Fitting an antibody to a Paracoccus lysozyme inhibitor domain

A surface that mixes greasy and polar side chains poses a chemical problem: a binder must cover the first kind without stripping the second of water and leaving it unpaired. The target here, a C-type lysozyme inhibitor domain-containing protein from Paracoccus, has such a site, with valine, leucine and methionine on its strands and asparagine and acidic residues in the neighbouring loops. All structures and binding effects below are computed, not measured.

Target sequence: MRIALPALLLCLPAMAAHAESKTFTRTYACPNDMAFQAAFINAGDESFAVVTSDGHLVPLTIAVSGSGARYVSADGAVELWTKGPAATLGVRGENGDVMQTEECREMEPGTLPG

Starting antibody Fv: VH: QVQLQESGPGLVKPSETLSLTCTVSNFPALGISVHWVRQAPGKGLEWLGVIRSSGKIYYNTPFTSRLTISVDTSKNQFSLKLSSVTAADTAVYYCARAFSTPIWHWGQGTLVTVSS VL: EIVLTQSPDFQSVTPKEKVTITCRASQSVSNRLHWYQQKPDQSPKLLIKHASTLASGIPSRFSGSGSGTDFTLTINSLEAEDAATYYCQQDLNYPYTFGQGTKLEIK

A model of the two together, with the target as the first chain:
């Protein structure tokens, strides 16, 4: 004797796989007339950032950090580190040289750059 | 491998325009500011100006009437033009880059001689 | 314009001795004072940023101190490879300016 009622309820686990997503943007001001923007995307247990300055877009994925949040590009050439309202942006050349900003600070919270 | 490369003619006649380019490579173009600095033979370093990643341009005061700094962002190619040159403009010319502060990476430099 | 005055202009130094180079600004530059090394026929190289922070790959015998108007670069035990010209540079205000340079030679 087969009871179809439990099988119907078990057919729904695929519908529970959708995770909530959260997206937001920040604008960071750096010393000496520099600024950049970042969009942050949190989708379940995955987190991403997209950094932009003057028409260049760089997608980043969250990485292991000891403090704050660290995001790295797929080739490892760009790193964004954030802690509270503070951020540091770094780039690495093919020869291993690294250039990074001093501490940049979030402009108005939730404000999109114009 | 070279991050910044200056290029242009090594000899310029007096009263003409000195024209140089700087190509930036091997770093992502994100947030680049490019500075121009020169050094007359046996002399010190002299800051000429900067183009910031925002597009803002700042010139050293003595050069405001003669100096033009520009960029072609599609090529990461930066240009310097100095008009009405004299022998006093003979120098090694450097391009150098930073995000915000300080100037961090320098090109090899190119000697420009102003002579008739 | 902020004038940076280095002292001395020139110094001949015995290896392994301590070297001190000073940079004085005509007005406060806070910590926005950087030190560069230039060896003969080479481009300048960043040594110290923001008065006292050692740049990546620079030997620990180099150190910087000061704030405001008075700054010091110290080489704790001079090596032969440290023969070069040293420049301070400020980037607090436009125009950016360099000190006149300090040339170090080995005795």
């Amino acid at each position: 004797m087969r009871i179809a009622l439990p099988a119907l309820l078990l057919c729904l686990p695929a519908m529970a796989a959708h995770a909530e997503s959260k997206t937001f943007t920040r604008t960071y001001a750096c010393p000496n007339d520099m600024a950049f923007q970042a969009a942050f995307i949190n989708a379940g247990d995955e987190s991403f950032a997209v950094v932009t300055s003057d028409g260049h877009l760089v997608p980043l994925t969250i990485a292991v950090s000891g403090s704050g949040a660290r995001y790295v590009s797929a080739d490892g050439a760009v790193e964004l580190w954030t802690k509270g309202p503070a951020a540091t942006l770094g780039v690495r050349g093919e020869n291993g040289d690294v250039m990074q900003t001093e501490e940049c600070r979030e402009m108005e919270p939730g404000t999109l750059p114009g | 491998q070279v991050q910044l490369q200056e290029s242009g003619p090594g000899l310029v006649k007096p009263s003409e325009t000195l024209s140089l380019t700087c190509t930036v490579s091997n770093f992502p173009a994100l947030g680049i500011s490019v500075h121009w600095v020169r050094q007359a033979p046996g002399k010190g370093l002299e800051w000429l100006g900067v183009i910031r990643s925002s597009g803002k341009i700042y010139y050293n005061t003595p050069f405001t009437s003669r100096l033009t700094i520009s960029v072609d962002t599609s090529k990461n190619q930066f240009s310097l033009k100095l008009s009405s040159v004299t022998a006093a403009d003979t120098a090694v010319y450097y391009c150098a880059r930073a995000f915000s502060t300080p100037i961090w990476h320098w090109g090899q430099g190119t000697l420009v001689t102003v002579s008739s | 314009e902020i004038v940076l005055t280095q002292s001395p202009d020139f110094q001949s130094v015995t290896p392994k001795e301590k070297v001190t180079i000073t940079c004085r600004a005509s007005q406060s530059v806070s910590n926005r004072l950087h030190w560069y090394q230039q060896k003969p026929d080479q481009s300048p190289k960043l040594l110290i940023k923001h008065a006292s922070t050692l740049a990546s790959g620079i030997p620990s015998r180099f150190s910087g101190s000061g704030s405001g108007t008075d700054f010091t670069l110290t080489i704790n035990s001079l090596e032969a490879e440290d023969a070069a010209t040293y420049y301070c540079q400020q980037d607090l205000n436009y125009p950016y300016t360099f000190g006149q340079g300090t040339k170090l030679e080995i005795k």

The prefixes H: and L: mark the antibody's heavy and light chains, and residues without a prefix belong to the target. Numbering is sequential along each chain. Each round starts from the best design so far and is compared with it, and only improvements are carried forward.

Problem 1. Is H:Phe99 to Arg, together with L:His50 to Tyr, neutral for predicted binding?

Solution. No, it is highly detrimental. H:Phe99 lies against Met34, Gly90, Val91 and Met99 through Thr101, while L:His50 meets Glu102. The variant cannot be placed reliably on the target. Burying a charge in a largely nonpolar patch is a plausible cause, though either mutation could contribute.

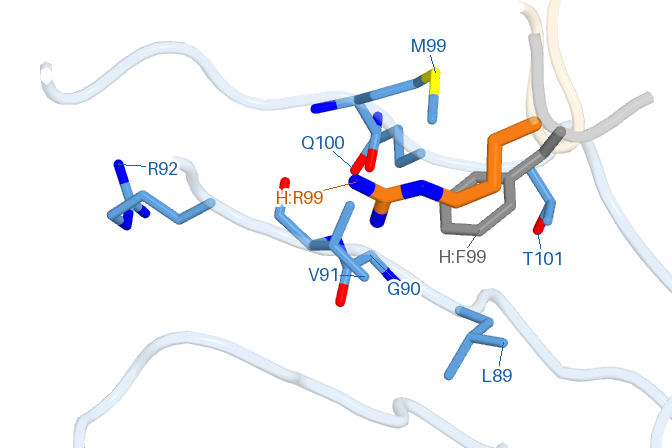
H:Phe99 to Arg laid onto the earlier pose, with the old side chain gray, the new one orange and target residues, including Val91 and Met99, blue. Throughout, dashed lines are the polar contacts of just the one model drawn; the text follows the consensus of the predictions, so the two can differ.

Problem 2. How does predicted affinity change with H:Asn26 to Gly?

Solution. It holds about steady. The asparagine only grazes Gly93 and Glu94, and glycine makes no lasting contact, so there seems little to lose in this design.

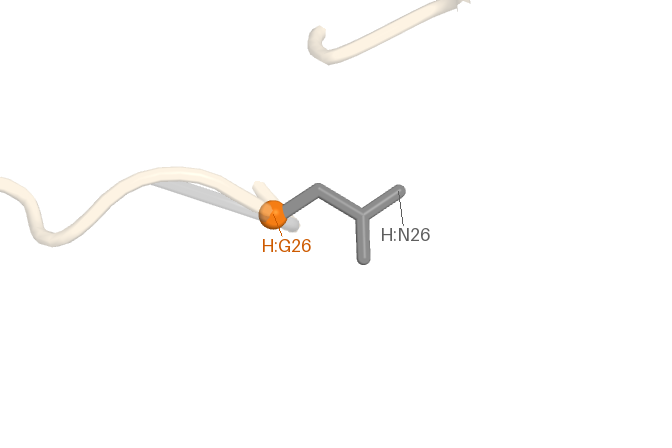
H:Asn26 to Gly, with the old binder laid onto the new pose.

Problem 3. Is modelled binding diminished in the H:Ala29 to Leu variant?

Solution. No, it is enhanced, and the mutation is kept. Alanine rests against His56, which the larger leucine only brushes. Nearby, H:Asn26 gains contact with Glu94 and H:Pro28 loses Val78. The loop may be resettling, but these contacts do not clearly explain the gain.

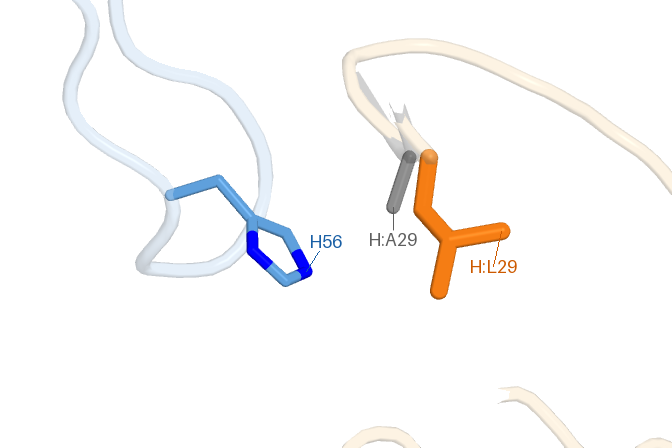
H:Ala29 to Leu beside the target's His56.

Problem 4. Is H:Tyr58 to Thr a neutral change as far as predicted binding goes?

Solution. Yes, roughly neutral. The tyrosine's hydrogen bond to Asp33 disappears, and H:Ser100 loses Pro31. However, H:Arg52 trades its contacts with Asn32 for a salt bridge to Asp33, and H:Ser53 gains a hydrogen bond to the target's Ser53. Gains and losses may cancel.

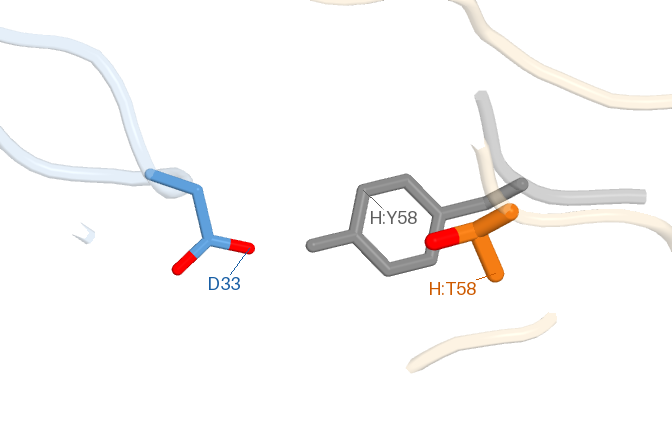
H:Tyr58 to Thr beside Asp33.

Problem 5. What happens to predicted affinity with H:Ile57 to Pro and H:Trp104 to Leu?

Solution. It rises, and both mutations are kept. Position H:57 makes no lasting target contact before or after, and leucine meets Met99 as tryptophan does. H:Arg97 gains contact with Met99 and L:Asp91 a hydrogen bond to Asn32, while H:Tyr58 loses Asp33 and H:Ser100 loses Pro31. Neither mutation can be credited alone.

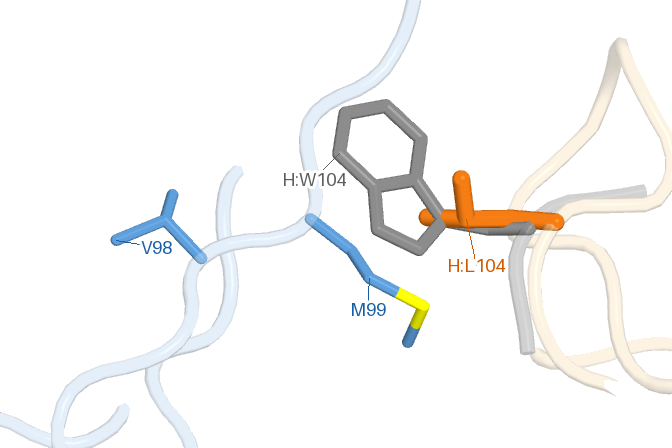
H:Trp104 to Leu beside Val98 and Met99.

Problem 6. Is computed binding diminished by H:Phe27 to Glu with L:Lys49 to Arg?

Solution. Yes, greatly. H:Phe27 covers Val91 through Gly93 and Asp97 through Met99, whereas L:Lys49 just reaches Glu102. No dependable complex emerges. Exchanging a broad ring for a negative charge near Asp97 is the likelier cause, although it is not tested separately.

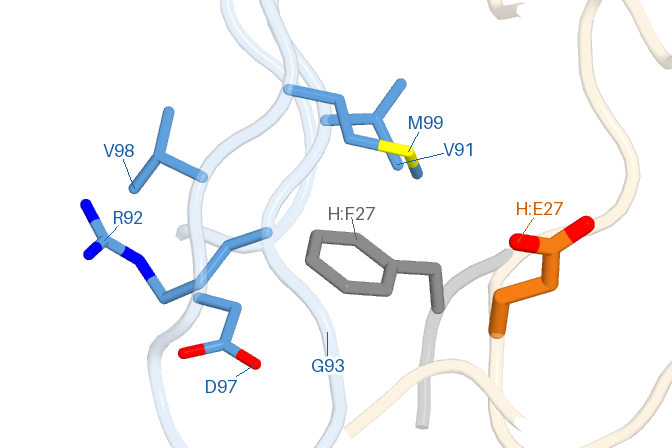
H:Phe27 to Glu near Val91, Asp97 and Met99.

Problem 7. Is H:Phe99 to Glu, with L:Tyr96 to Gly, expected to be neutral for binding?

Solution. No, it is strongly detrimental in the prediction, which leaves the binding position uncertain. The pair removes both the ring lying over Met34, Leu89 and Val91 and the tyrosine's hydrogen bond to Asn32. Either loss could matter.

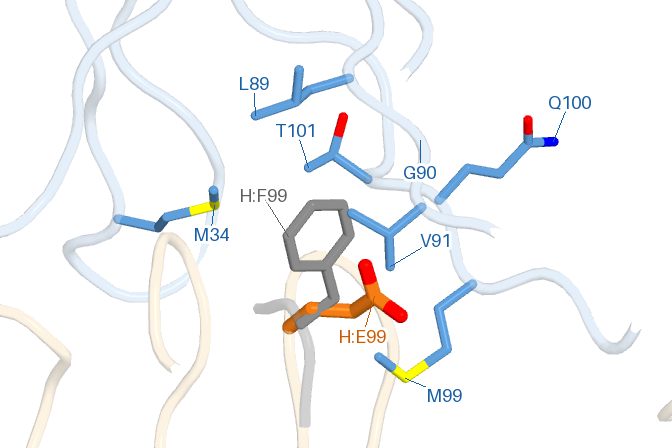
H:Phe99 to Glu laid onto the earlier pose, near Met34, Leu89 and Val91.

Problem 8. How does H:Ser53 to Pro alter predicted affinity?

Solution. It falls sharply. The serine only skims the target's Ser53 and Asp54, yet the variant has no convincing fit. Lost contact explains little here. Proline restricts the backbone and lacks an amide hydrogen, so it may distort the loop.

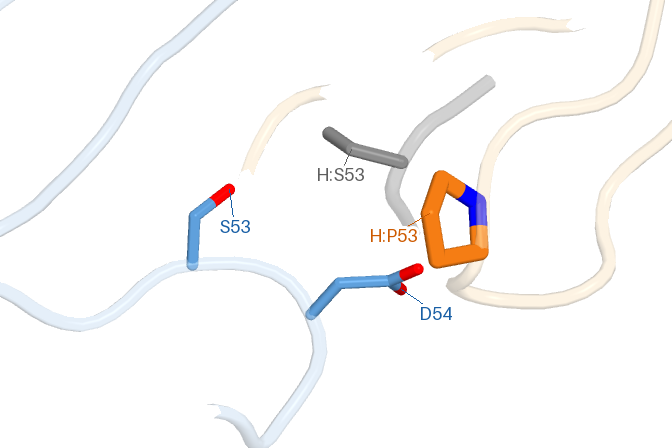
H:Ser53 to Pro laid onto the earlier pose, beside the target's Ser53 and Asp54.

Problem 9. Is predicted binding diminished in the L:Asp91 to Asn variant?

Solution. Yes, severely. The aspartate hydrogen-bonds to Asn32 through both backbone and side chain, and the variant yields no reliable complex. Asparagine is similar in size but removes the charge and swaps an acceptor for a donor, suggesting that the exact polar chemistry matters.

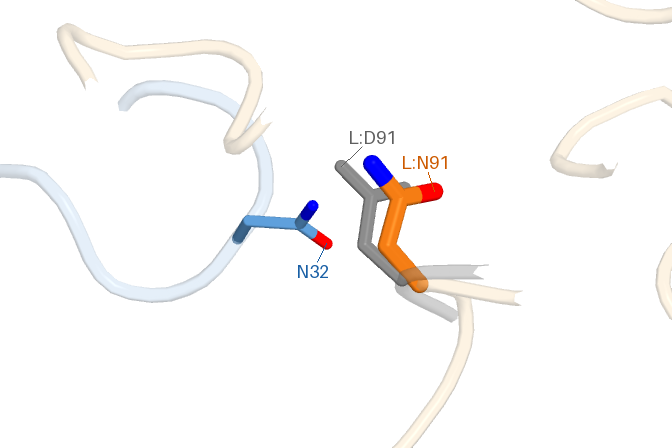
L:Asp91 to Asn beside Asn32.

Problem 10. Is H:Gly31 to Ile, with L:Tyr96 to Gln, neutral for modelled binding?

Solution. No, it is very harmful. The glycine sits at the edge of contact with Met34 and Ser53, and the tyrosine hydrogen-bonds to Asn32. The variant's placement is unresolved. Isoleucine may crowd the interface, glutamine may miss the bond, or both.

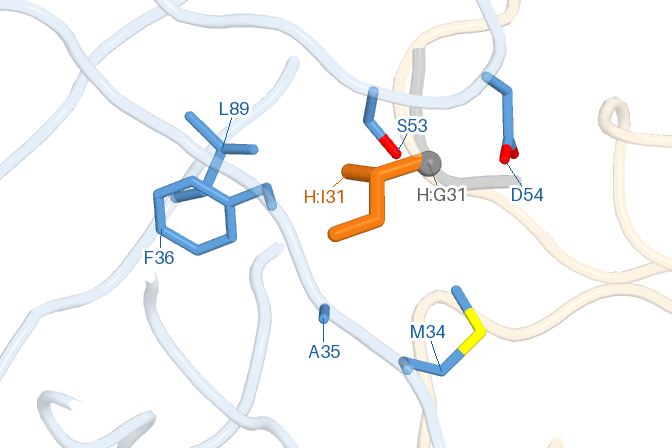
H:Gly31 to Ile near the target's Met34, Phe36 and Ser53.

Problem 11. What change in predicted affinity follows H:Arg97 to Lys with H:Phe99 to Gln?

Solution. It drops steeply. Both original residues touch Met99, the phenylalanine also covers the surrounding strands, and no trustworthy arrangement replaces these contacts. Even an uncharged polar side chain may be a poor substitute for the ring, though the lysine could share the blame.

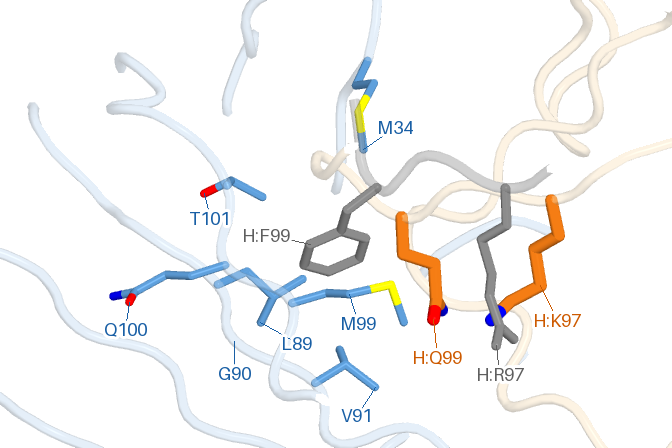
H:Phe99 to Gln and H:Arg97 to Lys near Val91 and Met99.

Problem 12. Does H:Ser53 to Arg diminish computed binding?

Solution. Yes, it does. Arginine lies against Asp54, which serine hardly reaches, but no salt bridge appears. Taken with the proline result, this suggests that the loop prefers a small residue that leaves its backbone unconstrained.

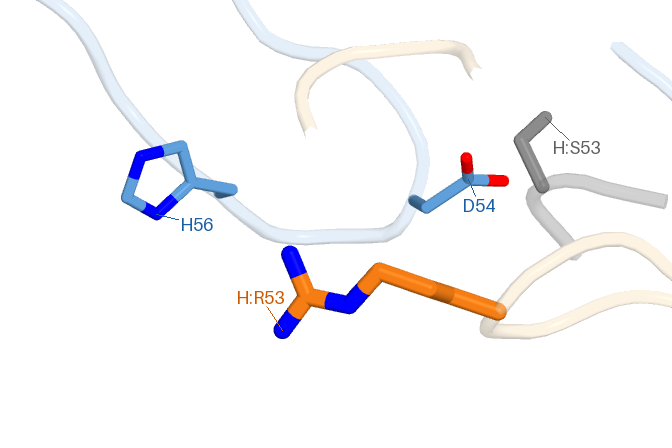
H:Ser53 to Arg near Asp54 and His56, with the old binder laid onto the new pose.

Problem 13. Is H:Thr101 to Lys neutral for predicted binding?

Solution. No, it is markedly detrimental. Threonine nestles against Asn32, and the lysine variant finds no credible position. A long, charged side chain may not fit beside this target loop, even with acidic Glu102 nearby.

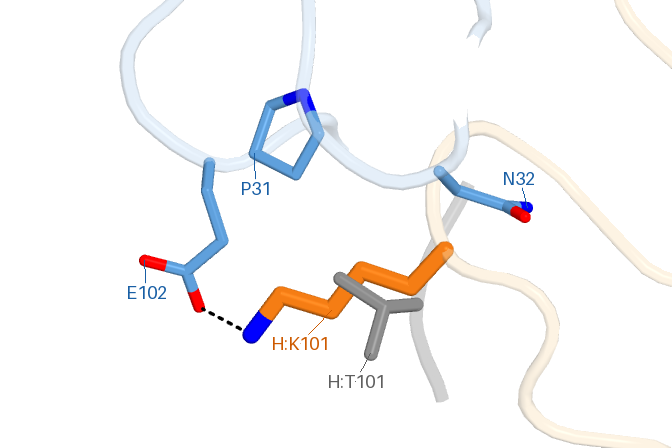
H:Thr101 to Lys near Pro31, Asn32 and Glu102.

Problem 14. How does predicted affinity respond to H:Leu30 to Phe with H:Thr101 to Leu?

Solution. It falls a long way. H:Leu30 fits against Ser53, Val78 and Leu89, and H:Thr101 against Asn32, but the variant's contacts cannot be assigned reliably. Both replacements add bulk, so crowding at either position is plausible.

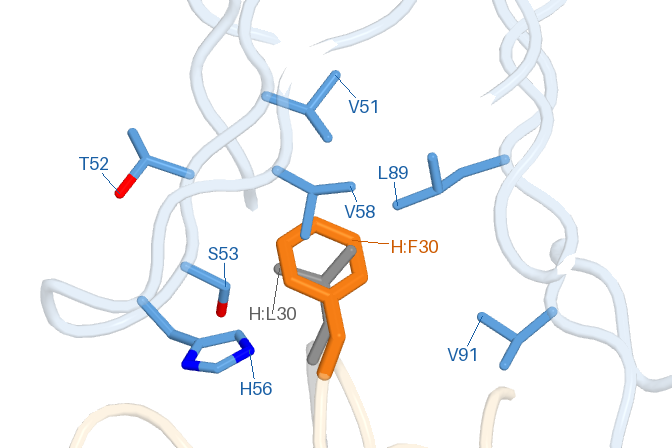
H:Leu30 to Phe near Val51, Val58 and Leu89.

Problem 15. Is modelled binding diminished in the H:Ile103 to Leu variant?

Solution. No, it is greatly enhanced, and the mutation is kept. Neither side chain makes lasting contact with the target. Elsewhere, H:Asn26 settles against Asn95 and hydrogen-bonds to its backbone and side chain, while H:Arg97 loses Met99. The benefit is presumably indirect, with the altered branching perhaps adjusting how the loops sit.

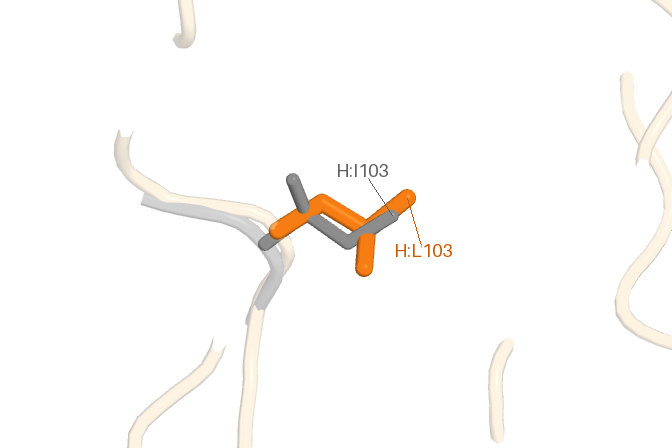
A close view of H:Ile103 to Leu.

Problem 16. Is H:Ser54 to Met, with H:Ser100 to Arg, neutral for computed binding?

Solution. No, it is heavily detrimental. H:Ser54 hydrogen-bonds to Asp54, while H:Ser100 bonds to the backbone of Pro31 and touches Met34 and Thr101. The variant has no well-defined fit. Long side chains probably cannot reproduce these close contacts, but the two effects are not separated.

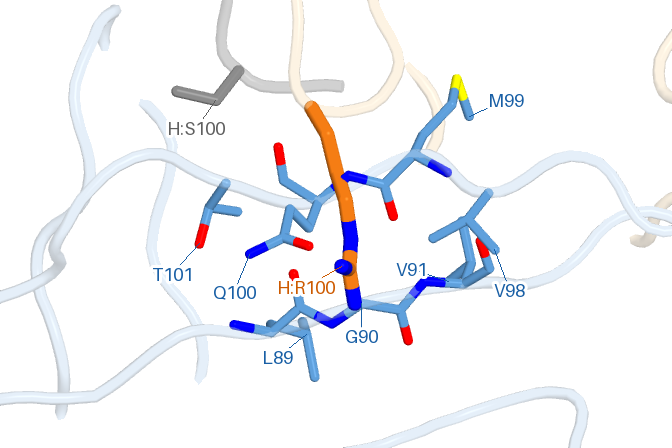
H:Ser100 to Arg laid onto the earlier pose, near Val91, Met99 and Thr101.

Problem 17. What does H:Tyr58 to Asn do to predicted affinity?

Solution. It stays about level, so tyrosine remains. Neither residue holds a target contact in this design. Elsewhere, H:Ser100 gains a backbone hydrogen bond to Asn32, H:Thr101 meets the target's Thr101 and Glu102, and H:His105 meets Met99, while H:Leu29 loses His56. Added contacts need not improve a prediction.

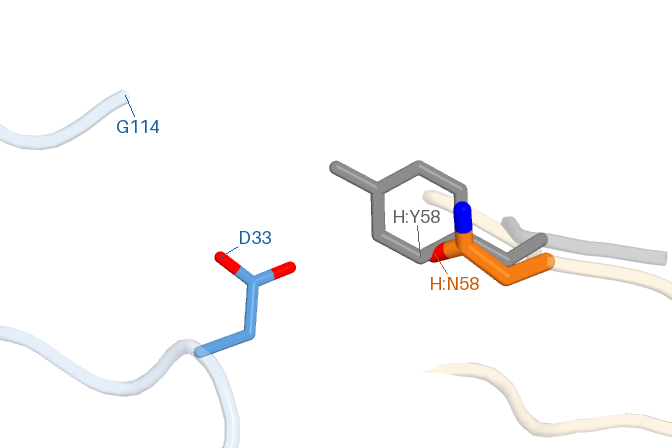
H:Tyr58 to Asn near Asp33 and Gly114.

The best design overall comes from round 15 and is predicted to bind far better than the start. It carries H:Ala29 to Leu, H:Ile57 to Pro, H:Ile103 to Leu and H:Trp104 to Leu.

Final sequence: VH: QVQLQESGPGLVKPSETLSLTCTVSNFPLLGISVHWVRQAPGKGLEWLGVIRSSGKPYYNTPFTSRLTISVDTSKNQFSLKLSSVTAADTAVYYCARAFSTPLLHWGQGTLVTVSS VL: EIVLTQSPDFQSVTPKEKVTITCRASQSVSNRLHWYQQKPDQSPKLLIKHASTLASGIPSRFSGSGSGTDFTLTINSLEAEDAATYYCQQDLNYPYTFGQGTKLEIK

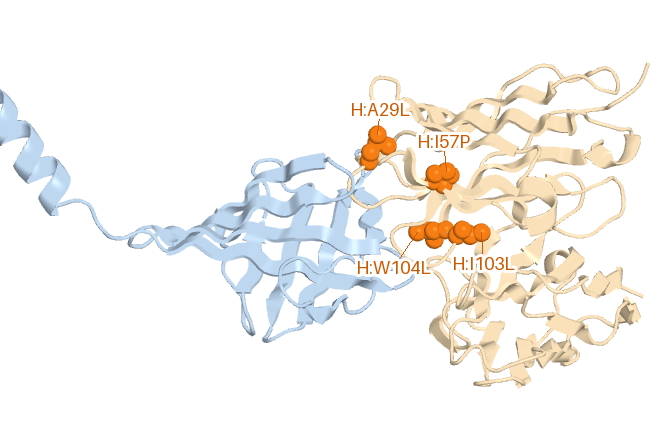
The final complex, with the target pale blue, the binder pale orange and side chains that differ from the start as orange spheres.

Against this target, the predictions favor nonpolar cover for the strands: aromatic rings at H:27 and H:99 over Val91 and Met99, leucine at H:30 against Val51 and Val78, and leucines at H:29 and H:104 beside His56 and Met99. Except at H:29, that reading rests on contacts and paired mutations. Away from direct contact, leucine is strongly preferred to isoleucine at H:103.

For the target's loops, the predictions favor well-matched polar partners. H:Asn26 meets Glu94 and Asn95, H:Arg52 and H:Ser54 hold Asp54, H:Ser100 bonds to Pro31, and L:Arg32 and L:Tyr96 bond to Asn32. Single mutations support keeping L:Asp91, H:Ser53 and H:Thr101, whereas H:58 tolerates smaller polar residues. The changes to avoid appear to be charged or polar replacements for the phenylalanines, proline or arginine at H:53, loss of the carboxylate at L:91, and added bulk where small residues lie close to the target.